# A minibinder against an SCP domain-containing protein from Zhouia

The target was an SCP domain-containing protein from Zhouia, and the sequence used may represent only one domain of it.

Target sequence: MMPVLFTSCSKEELISDQNLAIDIKIEDANLQEDVIDLINDHRIEIGLNTLNFLEIVKTVAATHTDYMIEKGEVSHEFFFTREKELKEKADAELVGENVAYGFSTAKGVVDAWLNSNKHRENINGDFTHVGVSAKKNAEGRVYYTLMLVKK

The site centred on the target strand running from I22 to D28, flanked by N19 to A21 on one side and the helical residues A29, N30, E33 and D34 on the other. K136 and A138 lay nearby.

Starting binder, 92 residues: HRYIRLKVTITIKRKESAASLARQILAAVARIEREYDADEITYIVNVPKGDVELLYSLADLLRRGLPGTDVEPDARTSTITFVRDREALARV

A model of the two together, with the target as the first chain:
Amino acid sequence: MMPVLFTSCSKEELISDQNLAIDIKIEDANLQEDVIDLINDHRIEIGLNTLNFLEIVKTVAATHTDYMIEKGEVSHEFFFTREKELKEKADAELVGENVAYGFSTAKGVVDAWLNSNKHRENINGDFTHVGVSAKKNAEGRVYYTLMLVKK
Amino acid sequence: HRYIRLKVTITIKRKESAASLARQILAAVARIEREYDADEITYIVNVPKGDVELLYSLADLLRRGLPGTDVEPDARTSTITFVRDREALARV
């Protein structure tokens, strides 16, 4: 499900944004840590191993978060490229990916993923490491890329 | 009671003078520090690769605009990095 809505922006706001020579992305480290903690709480509850944070997984996830913000939509576009990168740089045997848009809290996004069969399947998967990128666009709405790796 | 950290990535989309870019970045820093309740904010400025003059000129201007903040240009990555902690954020 793509929860992306067409936002109604005035021409004056768009002209003001077009005058800026800089683009700004804000990453909340607490939100990312909270997402991982909630996923691990869930995995512990159902008898699975916890996932260890791995910086390279977050770095690769962040490239996709940046892409989704630029496009203004959620997608798994170019997943094969991210998968190949993690197999090469993190010695990944298996890679999973969940994306989301518009959730302001870690509980909100994790609950939504767990209530979706395919997203829950990834969270319940045979993985060992995790990385999350959560960044706000110019409107203050959060894009999420969760990547899971078996090493 | 949780220590709140933000990471702000600023990307130069269009080349302008170092002075114009510094004004825009400093205005953004001031706005972000007013709007977000954080204990620490790390800023990473991505400068067009190979523009070494802009990199160092912009770093100098940002350093002047952020007294007490260590502003670190890195020509290998074409980035400027600076961290604003609780002491600096309390001044805002």

The binder's first strand paired with the target strand through backbone hydrogen bonds, while its first helix and a loop helped cover target I22 and I26. All structures and binding changes were computed, and none was confirmed by measurement. Each variant was compared with the baseline, the best design at that point.

## The paired strands and the helix beside them

I32L altered a binder helix residue that rested against target I26. When placed in the baseline, it left predicted binding about where it was. The leucine only grazed target I24 and I26, binder K7 gained a salt bridge to target E27, and binder R5 lost its backbone bond to target A29. These shifts may have offset one another, and the starting design stayed the baseline.

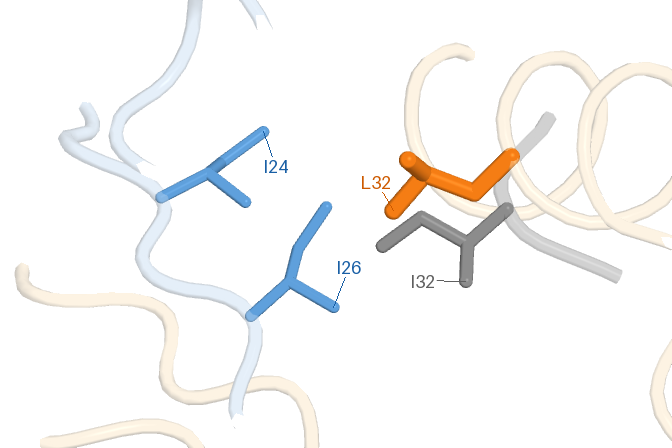
I32L beside target I24 and I26, with the old side chain gray, the new one orange and target residues blue. Each close-up shows one of several predicted models, with close polar atoms joined by dashes; the description keeps to bonds found in a majority of the models.

R5N+V8Y+E16Y changed the binder's first strand and the following loop. R5 had made backbone bonds with target A29 and N30 and a salt bridge with E33, V8 had leaned on target I26, and E16 on target A21. Here the substitutions sharply lowered predicted binding and were dropped. No reliable complex emerged, so the cause was uncertain, though tyrosine may have crowded the valine's space.

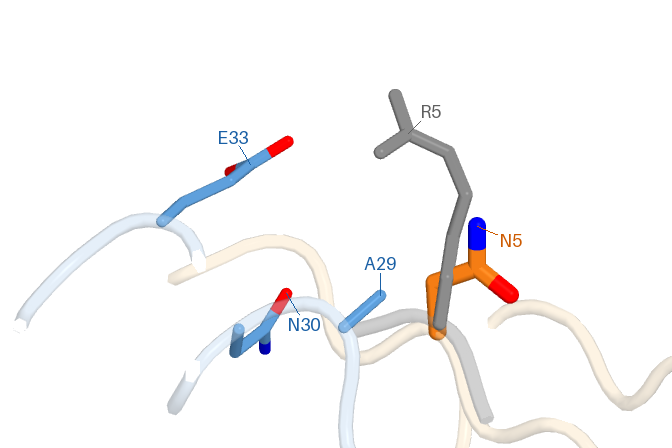
R5N with target A29, N30 and E33.

In R2N+I25V+Y36F, binder R2 had touched target N30 and paired with D34, while binder I25 and Y36 covered target I22 and I26, respectively. The set rendered the binder neither more nor less potent in the prediction and was not kept. N2 made no lasting contact, but V25 and F36 preserved the hydrophobic ones, suggesting that the terminal salt bridge was dispensable.

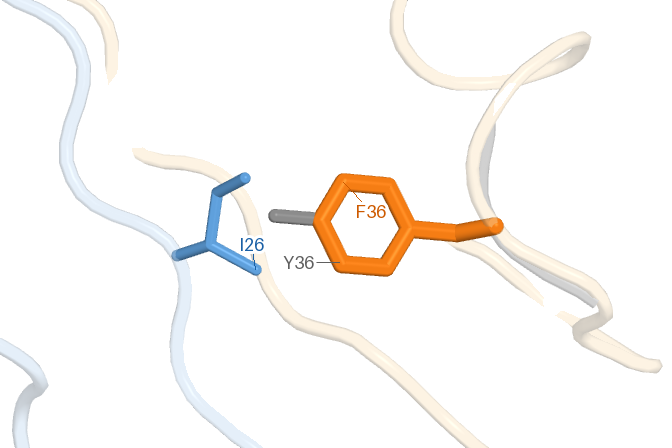
Y36F near target I26, with the old binder laid onto the new pose.

Q24E added a charge to the binder helix, where glutamine had touched target L20 and hydrogen-bonded to the backbone of A21. In the baseline it left computed binding essentially unchanged and was set aside. Glutamate, being similar in shape, was modelled with the same contacts and also lay against A21.

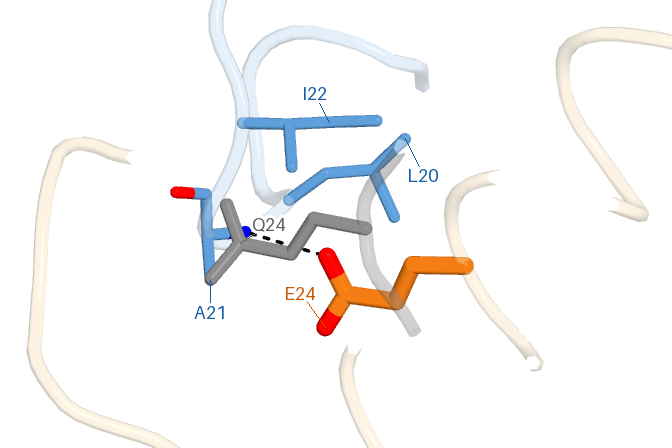
Q24E with target L20, A21 and I22.

L6A+R14M+L21Q involved both ends of the strand pair. Binder L6 had lain against target I26 and D28, R14 had touched target A21 and bonded to the N19 backbone, and L21 had brushed target A21 and I22. Here predicted binding fell, and the variant was discarded. Alanine merely grazed target E27, methionine kept the A21 contact without the hydrogen bond, and glutamine remained peripheral. Losing either the cover over I26 or the bond to N19 could have explained the decline.

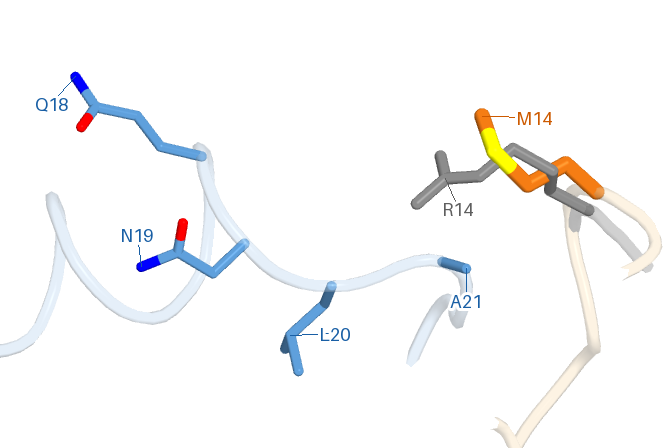
R14M with target Q18, N19, L20 and A21.

R5S+V8Q replaced the binder arginine that engaged target A29, N30 and E33 and the valine against target I26. The pair rendered the binder less potent in the prediction and was rejected. The complex could not be modelled with confidence. A polar glutamine would plausibly suit I26 poorly, but its effect could not be separated from the arginine's loss.

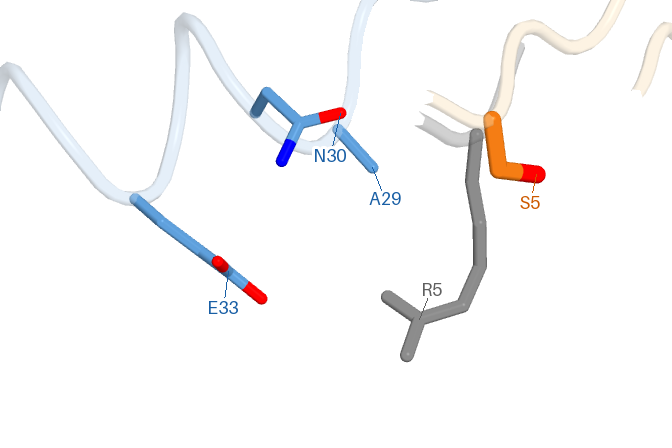
R5S with target A29, N30 and E33.

L6Y+T11V changed the binder leucine over target I26 and D28 and the threonine whose backbone paired with target D23. Placed in the baseline, they left expected binding about level and were not retained. Tyrosine covered the same residues, and valine, branched like threonine, kept the backbone pairing. A new salt bridge from binder K13 to target D23 brought no evident net benefit.

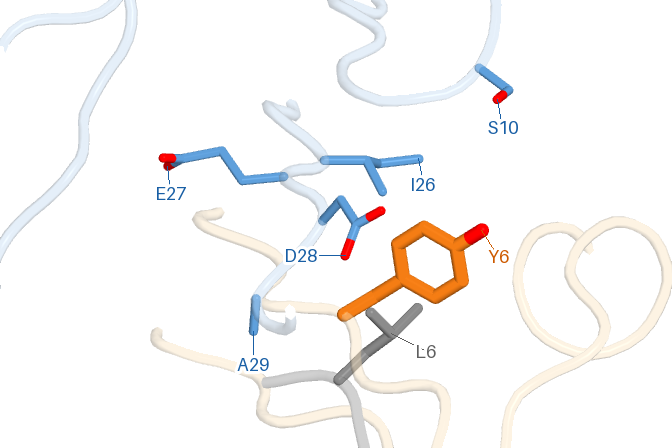
L6Y with target S10, I26, E27, D28 and A29.

V8H changed only the binder valine against target I26. Here predicted binding dropped steeply, no trustworthy pose was found, and the baseline stood. This variant isolated position 8. Tyrosine, glutamine and histidine are all larger and more polar than valine, so the pattern suggested a need for a compact, nonpolar side chain.

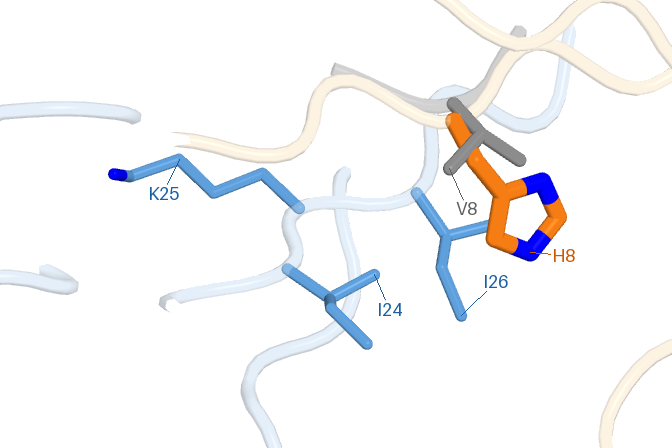
V8H with target I24, K25 and I26.

## Around target A21 and I22

E16M+I25F altered the binder loop residue against target A21 and the helix residue against target I22. The pair rendered the binder more potent in the prediction and became the baseline. Both new side chains kept those partners, binder I10 now also reached target I24, and binder K7 formed a salt bridge with target E27. Binder R5 lost its bridge to target E33, while binder K13 and R14 no longer pressed against A21. Fuller hydrophobic packing was a plausible reason, though neither substitution was tested alone.

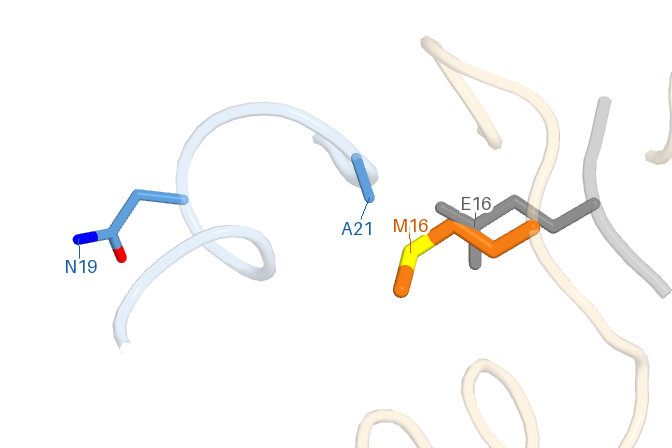
E16M with target N19 and A21.

## Along the strand edge, from target D23 to N30

In I4N+K7F+I44T, binder I4 had lightly touched target N30, K7 had engaged target E27 through backbone pairing, side-chain contact and a salt bridge, and I44, in the second strand, had no persistent partner. Added to the baseline, the set shifted predicted binding favorably and was carried forward. F7 kept only the backbone pairing, N4 brushed target D28 and N30, and T44 stayed clear of the target. Binder R14 regained contact with target A21. These contacts did not readily explain the gain.

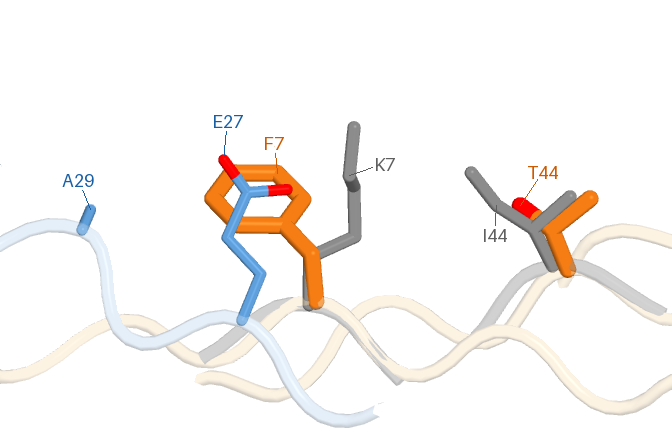
K7F and I44T, with target E27 and A29.

N4S+T11I replaced the binder asparagine skimming target D28 and N30 and the threonine paired with target D23. Here computed binding fell sharply, with no dependable pose, and the pair was dropped. Valine had been tolerated at position 11 in an earlier background, so branching alone was an unlikely cause. Isoleucine's extra bulk or the serine might have been responsible.

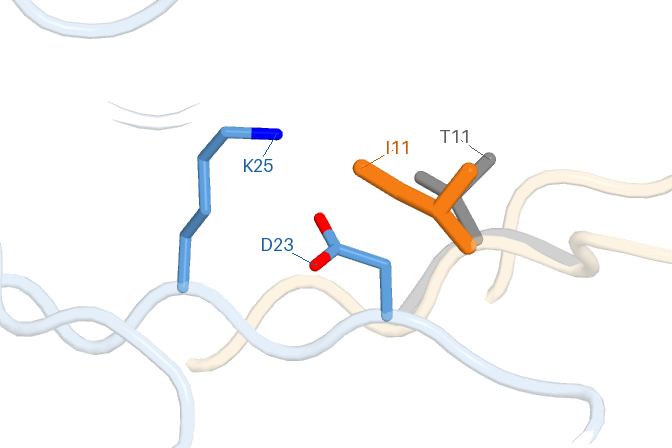
T11I near target D23 and K25, with the variant laid onto the earlier design's pose.

F7G+F25L+A28Q changed the binder residue paired with target E27, the ring against target I22, and a helix alanine just reaching target I22 and I24. The set rendered the binder much less potent in the prediction and was rejected. G7 and L25 kept their partners, and Q28 pressed against both isoleucines. Binder R2 and Y3 lost their hold on target N30, and R2 its bridge to D34, as Y3 engaged target D28 and K136. Glycine may have loosened the strand, or glutamine may have suited the hydrophobic patch poorly.

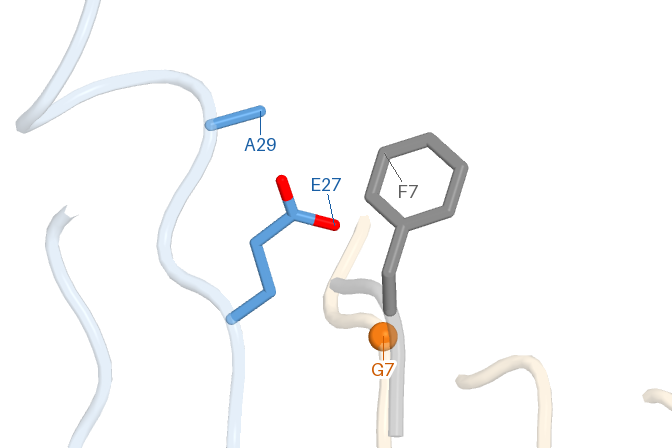
F7G with target E27 and A29.

F7E changed only the binder residue whose backbone paired with target E27. In the baseline it shifted predicted binding very unfavorably and was discarded. The pairing survived, but the new carboxylate sat close to that of E27, and binder Y3 lost its bond to target N30. Charge repulsion was the likely cause, consistent with lysine and phenylalanine both being accommodated here.

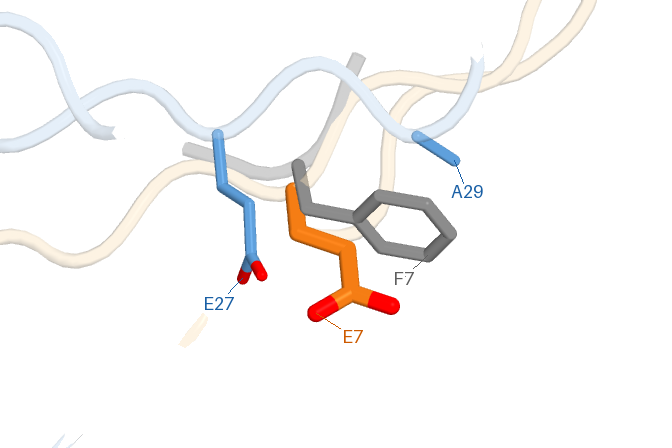
F7E with target E27 and A29.

## The flank near target K136 and A138

Y36N shortened a binder loop residue that by now touched target I26 and K136 and hydrogen-bonded to the latter. Here predicted binding rose, and the variant became the baseline. Asparagine kept the hydrogen bond without the ring's packing, while binder R5 lost its backbone bond to target A29. The contacts alone did not account for the improvement. Perhaps a smaller residue reached the lysine with less strain, although the earlier variant containing Y36F suggested that a ring was tolerable.

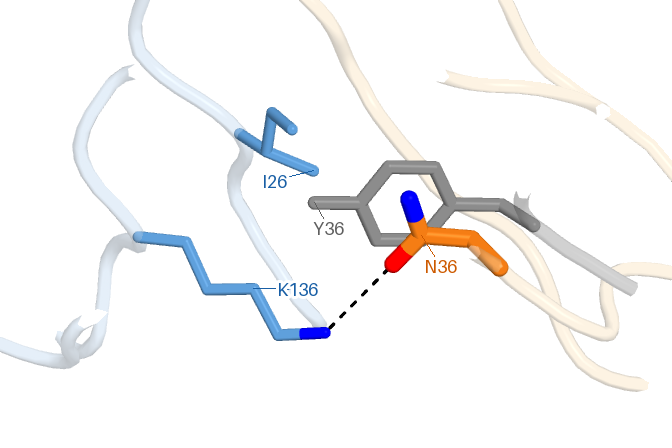
Y36N with target I26 and K136.

In I10M+R31H, binder I10 had lain against target I22 and I24, and binder R31 had bonded to the backbone of target A138. The pair rendered the binder neither more nor less potent in the prediction and was not kept. Methionine only skimmed target D23 and I24, while histidine settled against target I15, which may have compensated.

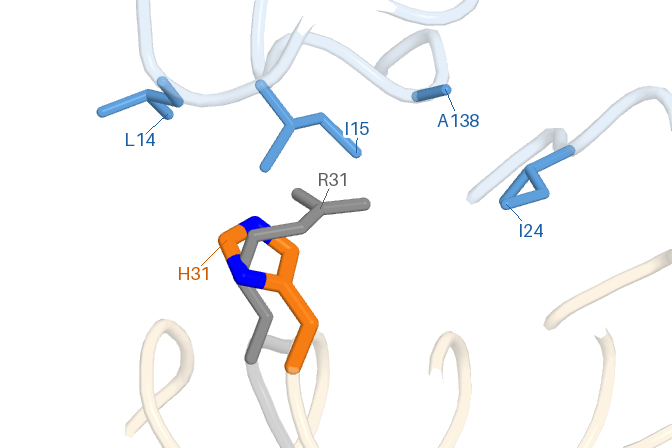
R31H with target L14, I15, I24 and A138.

## The resulting interface

The best design carried I4N+K7F+E16M+I25F+Y36N+I44T. Its complex was modelled with confidence, and its predicted binding was far better than that of the starting design.

Final binder: HRYNRLFVTITIKRKMSAASLARQFLAAVARIERENDADEITYTVNVPKGDVELLYSLADLLRRGLPGTDVEPDARTSTITFVRDREALARV

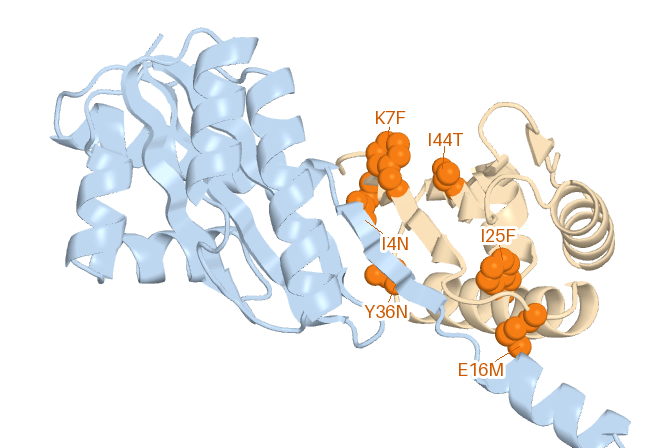
The whole final complex, with the target pale blue, the binder pale orange and side chains that differ from the start as orange spheres.

The predictions favored a binder that paired along the target's strand, with the backbones of binder positions 7, 9, 11 and 13 meeting target E27, K25, D23 and A21. They also favored hydrophobic cover for target I22, I24 and I26. That meant a compact valine at binder position 8, a substantial side chain such as leucine or tyrosine at 6, and nonpolar residues at 10, 25 and 32. Phenylalanine at 25 and methionine at 16 were supported only as a pair.

At the margins, the favored design had binder N36 bonding to target K136 and binder R14 to the N19 backbone, while the salt bridges to target E27, E33 and D34 appeared optional. The clearest things to avoid were a larger polar residue at binder position 8 and an acid at 7, opposite target E27. Glycine at 7, alanine at 6, glutamine at 28 and N4S+T11I also warranted caution, though each substitution was seen only in combination.